# A nanobody against a bacterial DUF2325 domain

The site on this bacterial DUF2325 domain-containing protein poses a mixed chemical problem. A strand offers backbone hydrogen bonds, while the helices and loops around it set nonpolar patches beside charged side chains. A binder has to cover the former and accommodate the latter.

Target sequence: MSVAILGGMDRLKSYYVKQGRDLGFSNVKVFSRKFPDMVKRLKSYGGIVICTKNVAHTMVEGTVRMAQVNGIPIARTHSNSVSAMKECMKKMSN

Starting nanobody (VHH): QVQLVESGGGSVQAGGSLRLSCAASGQTSNINRMGWFRQAPGKEREGVAALTVGDGSTYYADSVKGRFTVSLDNAKNTVYLQMNSLKPEDTALYYCAALDYRDTDNDIVVERFYWGQGTQVTVSA

This is the structural model for those sequences.
């Protein structure tokens, strides 16, 4: 299962990726900055973690709508800590 | 995981009735909302009716209020859609949907929608 992480801190990206790989995710991609057509790119992932602290409300809404339509699990948190991202990825697969 | 199995679709003349069923199986303990969406050719999928498992509250799209009734048999994890006074505009592929939603003590929200394969409803003039 692949996972995309929206938001978080750039300096923590490698730690987020390590936690996801340790949990058994085959691919972990961090999107800490806004991209054109970002929601379209997110559609290819098996799960999405959203750090709502540093993701625009409109991007959160668009991502949630896309994920709902496509049956993609979402975990959301207000924290950008490595432990919060780990918990999101862990609970998303339960 | 959750599997949804729909039944009850078919063809009917305008003014007629149909009853759709959707049985949920698998890991259903966190399913807290079930309902129905529909998609007509060339249109976006739209919500039709839904029911919240805990308090039994319901939602209906304006176009179906008074004609459609959603209900739930909790013991069977089965949601129903009674469709009365059907109109040609109701013709669509009807999808059952179930929301797995958890708001945890760590301020982490986890959610996933599960979708059925769809059952065709065709209403002829």
């Amino acid at each position: 299962m692949s996972v995309a992480i929206l938001g978080g801190m750039d300096r923590l990206k490698s730690y987020y990726v390590k936690q996801g790989r340790d949990l058994g995710f085959s691919n972990v991609k961090v999107f800490s900055r806004k991209f054109p057509d970002m929601v379209k790119r997110l559609k290819s992932y098996g799960g999405i973690v959203i750090c709502t602290k540093n993701v625009a409300h409109t991007m959160v809404e668009g991502t949630v709508r896309m994920a709902q339509v496509n049956g993609i699990p979402i975990a959301r948190t207000h924290s950008n800590s490595v432990s919060a991202m780990k918990e999101c990825m862990k609970k998303m697969s339960n | 995981q959750v599997q949804l199995v729909e039944s009850g679709g078919g063809s009917v003349q305008a003014g007629g009735s149909l009853r759709l069923s959707c049985a949920a199986s698998g890991q259903t303990s966190n399913i807290n909302r079930m309902g129905w969406f529909r998609q007509a050719p060339g249109k976006e999928r739209e919500g039709v009716a839904a029911l919240t498992v805990g308090d039994g509250s319901t939602y209906y799209a304006d176009s179906v209020k008074g004609r459609f009734t959603v209900s739930l048999d909790n013991a069977k994890n089965t949601v129903y859609l009674q469709m009365n006074s059907l109109k040609p505009e109701d013709t669509a592929l009807y999808y059952c949907a179930a929301l797995d939603y958890r708001d945890t003590d760590n301020d982490i929200v986890v959610e996933r929608f599960y979708w059925g394969q769809g059952t065709q409803v065709t209403v002829s003039a």

Residues are numbered sequentially along each chain, not by an antibody scheme. All structures and verdicts on binding here come from computation, and none has been measured.

At the start, the binder's CDR3 lies along the target strand, with V109 and E111 forming backbone hydrogen bonds to the target's R76 and I74. Every substitution below is in the binder, and each round is compared with the best design so far.

## The strand and its flanking helices

Round 1 makes E111D and F113L in CDR3, and the modelled interface deteriorates sharply. The E111 side chain had hydrogen-bonded to the target's Q68 and formed a salt bridge with its R76, while F113 rested on Q68. The variant has no reliable pose. Both replacements are smaller and may lose reach, but their effects cannot be separated.

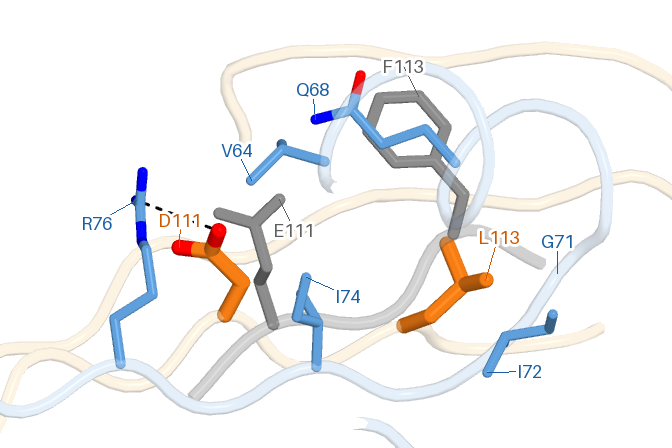
E111D and F113L near target Q68, I74 and R76, with old side chains in gray, new ones in orange and target residues in blue. In every panel, a dashed line is a polar contact in that particular model; only those that persist from model to model count as bonds in the text.

With I108F and F113M in round 2, the modelled interface deteriorates just as clearly. I108 had lain against E87 and C88 on a target helix, and F113 against Q68. No convincing placement remains, so any misfit of the larger ring or the flexible methionine is conjecture.

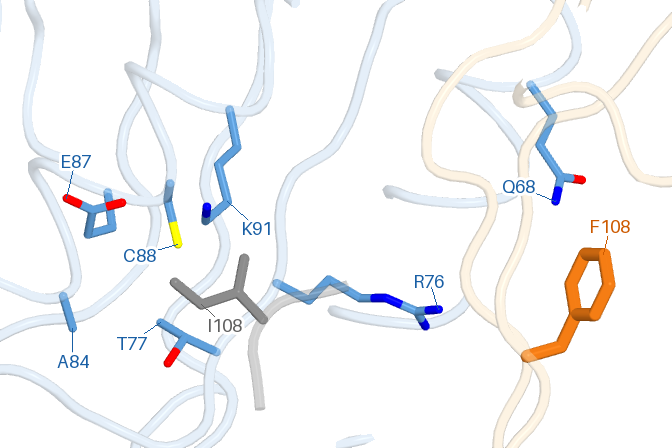
I108F near target E87, C88 and K91, with the variant laid onto the earlier pose.

Round 3 brings D107H and E111W, and the modelled interface improves. Tryptophan gives up glutamate's side-chain bonds to target Q68 and R76, keeps the backbone bond to I74, and lies against V64, I74 and R76. Covering this partly nonpolar patch plausibly helps, although the loss of charge at 107 could also contribute. D107 had grazed target R76, T77 and H78, and H107 grazes only R76. Both substitutions carry forward.

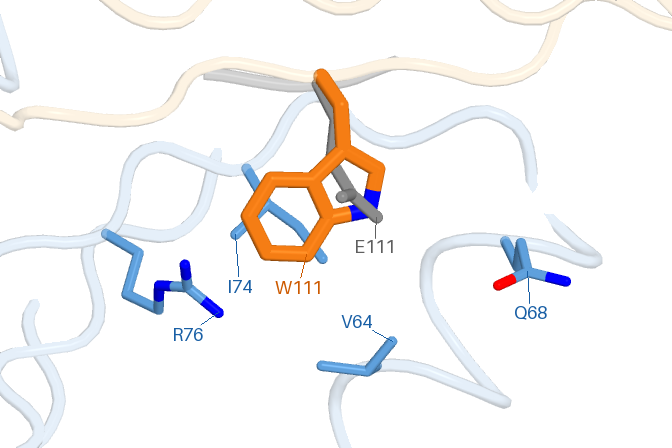
E111W beside target V64, Q68, I74 and R76.

## Around the target's A75 and P73

In round 4, V110I and R112E make the modelled interface deteriorate badly. V110 had sat on target A75, while R112 lay on P73 and hydrogen-bonded to the backbone of G71. Glutamate reverses the charge and cannot donate that bond, which may be why no dependable pose emerges.

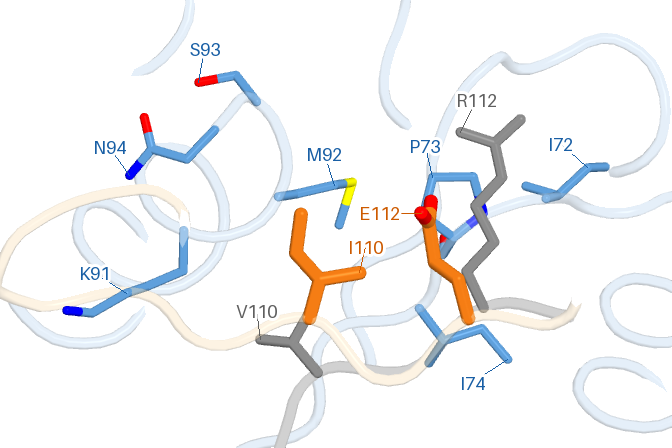
V110I and R112E near target P73, K91 and M92, with the variant laid onto the earlier pose.

Round 5 pairs V110I with F113M, and the modelled interface deteriorates. I110 keeps the contact with target A75 and also reaches K91, and M113 meets Q68 as phenylalanine did. These contacts do not explain the decline. The surviving pose does suggest that R112E was the more disruptive substitution in round 4.

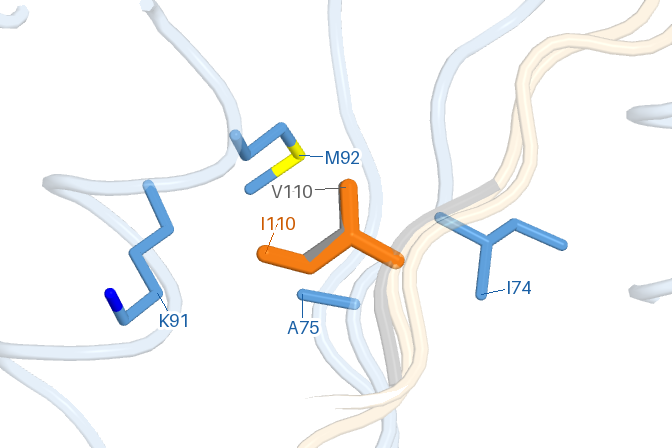
V110I beside target A75 and K91.

After I108A and R112T in round 6, the modelled interface deteriorates severely, leaving no credible pose. Alanine offers less surface to target E87 and C88, and threonine is probably too short to replace arginine at G71 and P73. Either loss could be responsible.

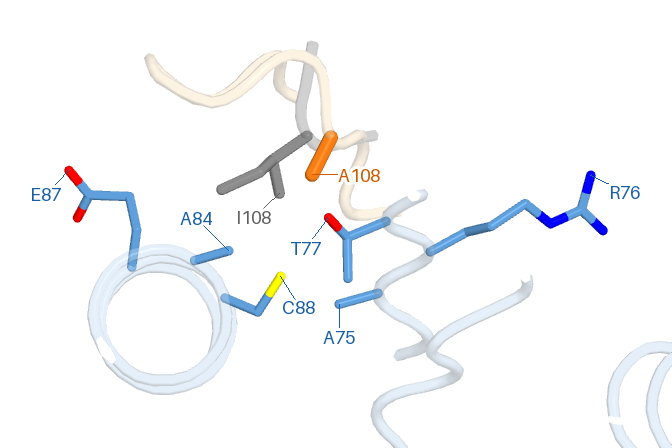
I108A near target A84, E87 and C88.

Round 7 tries I108V and V110R, and the modelled interface deteriorates steeply. Valine shortens the side chain facing target E87 and C88. Arginine puts a long, charged group where valine touched A75, close to the target's positive K91. Both are plausible liabilities, but the binder cannot be placed well enough to tell.

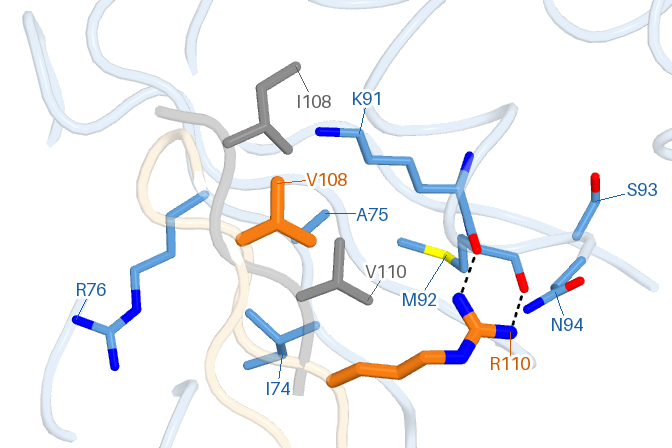
I108V and V110R near target A75, R76 and K91.

## The patch beside I74 and R76

V109I and W111E make up round 8, where the modelled interface deteriorates. Glutamate regains the salt bridge with target R76 but loses tryptophan's packing on V64, I74 and R76. I109 keeps its backbone bond to R76 without valine's side-chain contact. The restored ion pair apparently does not make up for these losses.

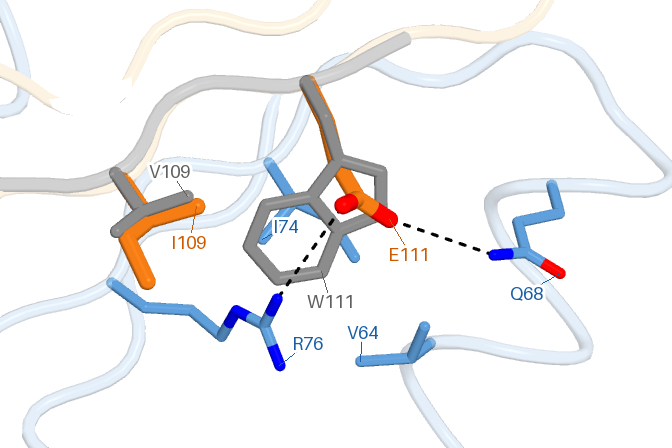
W111E and V109I beside target V64, I74 and R76.

Round 9 combines N32Y in CDR1 with W111E, and the modelled interface deteriorates greatly. Neither asparagine nor tyrosine at 32 touches the target consistently. Position 111 again trades packing for the salt bridge with target R76. That trade is the visible change, though an indirect effect of Y32 remains possible.

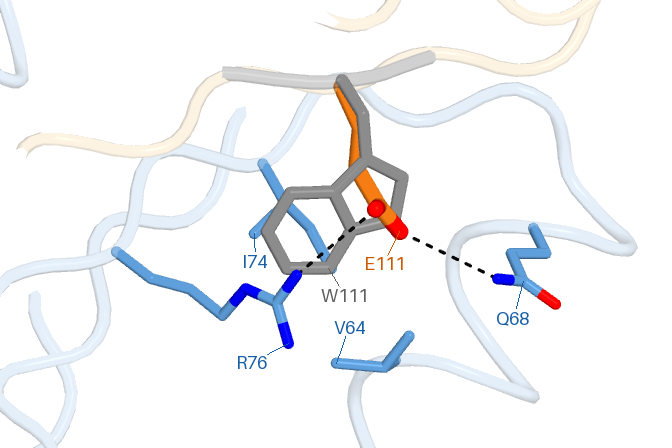
W111E beside target V64, Q68, I74 and R76.

## The loop from G71 to P73

With R102A and R112W in round 10, the modelled interface deteriorates drastically and no pose can be trusted. R102 had only brushed target K91, whereas R112 engaged G71 and P73. Position 112 is thus the likelier cause, perhaps because a rigid ring cannot follow arginine's path.

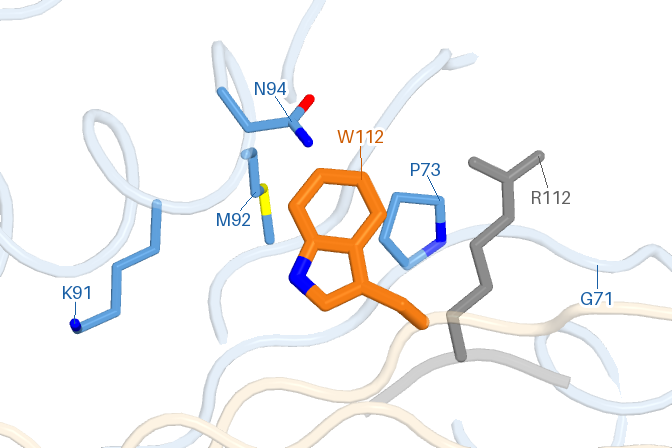
R112W near target G71, P73 and M92.

Round 11 introduces R112I and F113D, and the modelled interface deteriorates heavily. Isoleucine has no side-chain donor for the target's G71 backbone, and aspartate replaces the ring on Q68 with a small charged group. Without a settled pose, neither can be singled out.

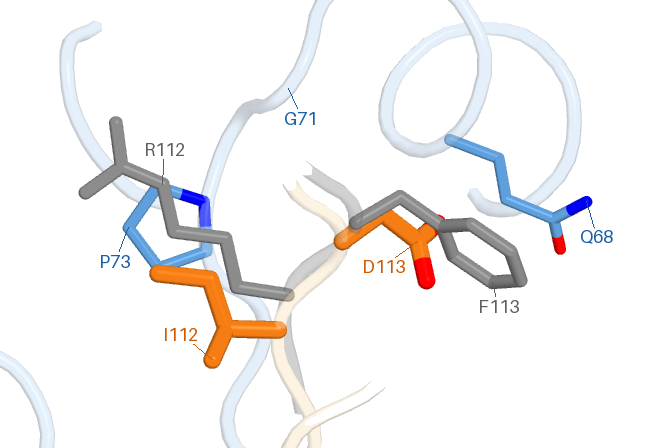
R112I and F113D near target Q68, G71 and P73, with the variant laid onto the earlier pose.

## CDR3 along the strand

In round 12, V109I and W111D cause the modelled interface to deteriorate markedly. I109 keeps both the backbone bond and the packing with target R76. D111 holds the backbone bond to I74 and forms a salt bridge with R76, but tryptophan's packing is gone. The binder also appears to shift: V110 leaves target A75, R112 leaves G71 and P73, and framework F37 meets V69, N70 and G71. This variant differs from round 8 only at 111, so aspartate seems to suit this background less than glutamate.

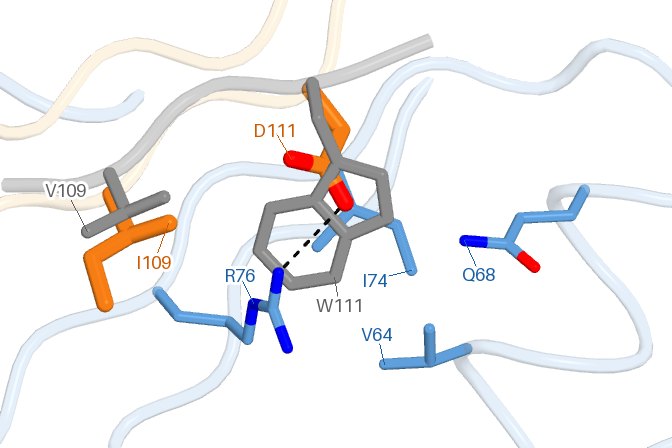
W111D and V109I beside target V64, I74 and R76.

Round 13 joins Y101R to V109I, and the modelled interface improves. Neither residue at 101 makes a lasting target contact, and I109 keeps the backbone bond to target R76 while losing the packing. F113 gains target A67, V110 leaves A75, and R112 loses its bond to G71. The contacts give no clear reason for the gain, though R101 might act by reshaping CDR3. Both substitutions are kept.

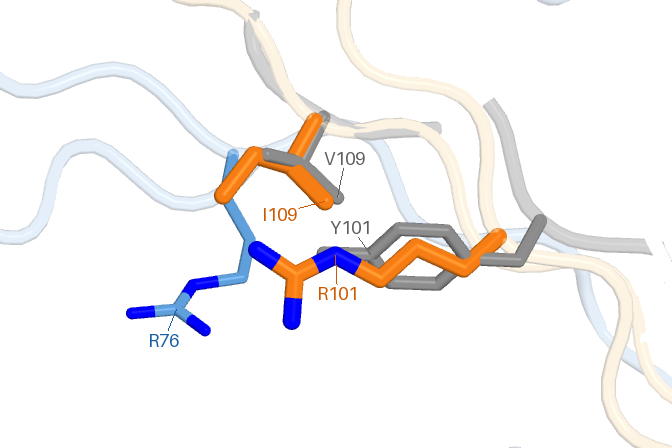
V109I and Y101R with target R76.

N106H and I108L follow in round 14, and the modelled interface deteriorates sharply. N106 had only skimmed target E87, while I108 lay on E87 and C88. The variant has no reliable placement. Leucine matches isoleucine in size, so its different branching may matter, although histidine could share the blame.

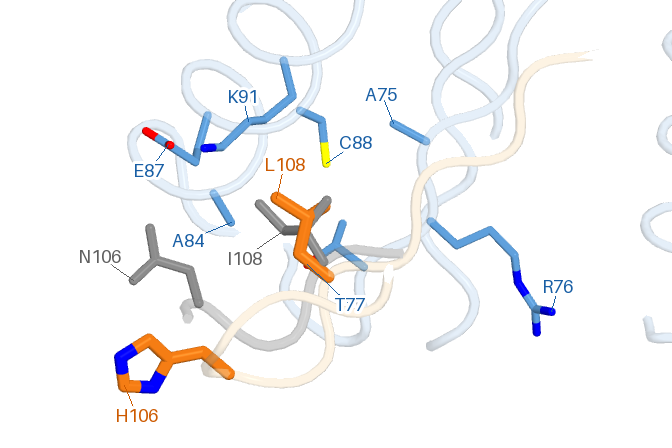
I108L and N106H near target A84, E87 and C88.

Round 15 couples I108L with I109P, and the modelled interface deteriorates badly, again without a credible pose. Besides the altered shape facing target E87 and C88, proline removes the backbone NH at 109. That probably disrupts the strand pairing with R76.

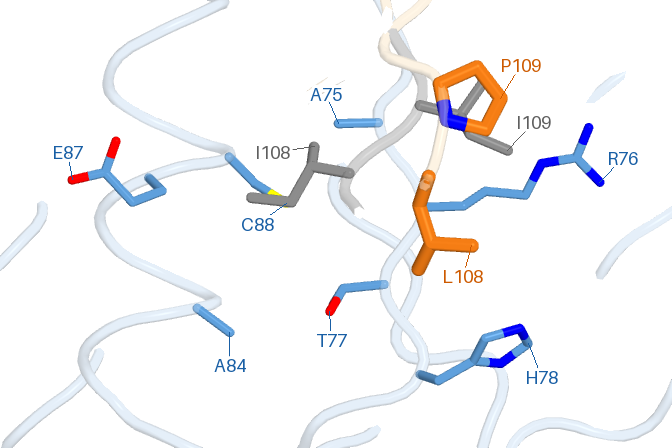
I108L and I109P near target R76, E87 and C88.

With H107G and W111D in round 16, the modelled interface improves. H107 had grazed target R76 and T77, and G107 lightly touches H78 as well. D111 keeps the backbone bond and packing with I74, loses tryptophan's contacts with V64 and R76, and forms no salt bridge. The binder's R101 now lies near the like-charged R76, hardly an obvious benefit. This variant differs from round 12 only by R101 and G107, so aspartate's value seems to depend on the surrounding loop, perhaps through glycine's flexibility. Both substitutions carry forward.

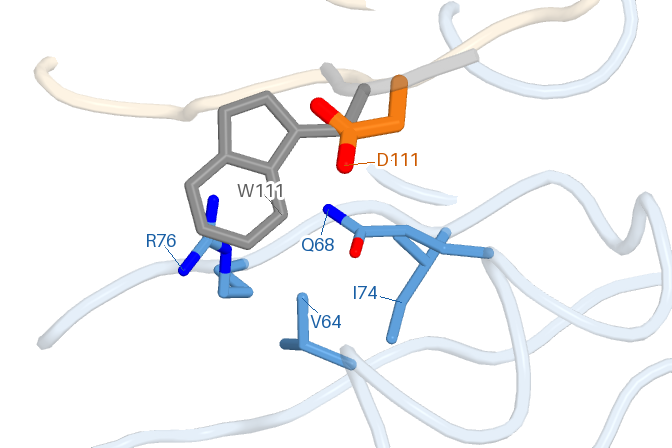
W111D beside target V64, Q68, I74 and R76.

## What the target wants

The round 16 design is the overall best, and its modelled interface is confidently placed and greatly improved over the start. It carries Y101R, D107G, V109I and E111D.

Final sequence: QVQLVESGGGSVQAGGSLRLSCAASGQTSNINRMGWFRQAPGKEREGVAALTVGDGSTYYADSVKGRFTVSLDNAKNTVYLQMNSLKPEDTALYYCAALDRRDTDNGIIVDRFYWGQGTQVTVSA

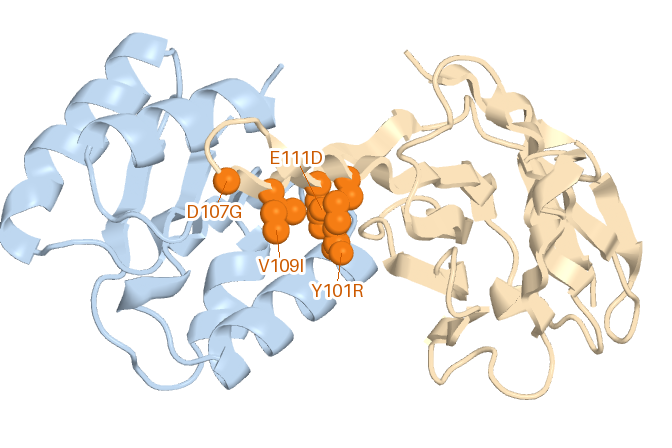
The whole final complex, with the target in pale blue, the binder in pale orange and side chains that differ from the start as orange spheres.

The predictions favor a CDR3 that pairs its backbone with the target strand, binder 109 to R76 and 111 to I74. Valine or isoleucine can serve at 109, while proline is best avoided. At 111, the improved designs pack against I74, using tryptophan or, alongside R101 and G107, aspartate. A salt bridge to R76 is not enough to make a design better.

Around this pairing, the predictions favor keeping the binder's I108 on E87 and C88, the small nonpolar V110, the long, positive R112 and the aromatic F113. In the final model, those last three meet the target's K91, M92 and Q68 respectively, and F113 also reaches G71 and I72. Binder N106 hydrogen-bonds to E87, and binder R33, F37, Y59, L99 and W115 cover the target from Q68 to G71.

Every variant altered at 108 or 112 loses its reliable pose, and every one altered at 110 or 113 fares worse. Those substitutions all come in pairs, so individual blame is uncertain, but the predictions favor leaving these positions alone and varying 101, 107 and 111 in combination.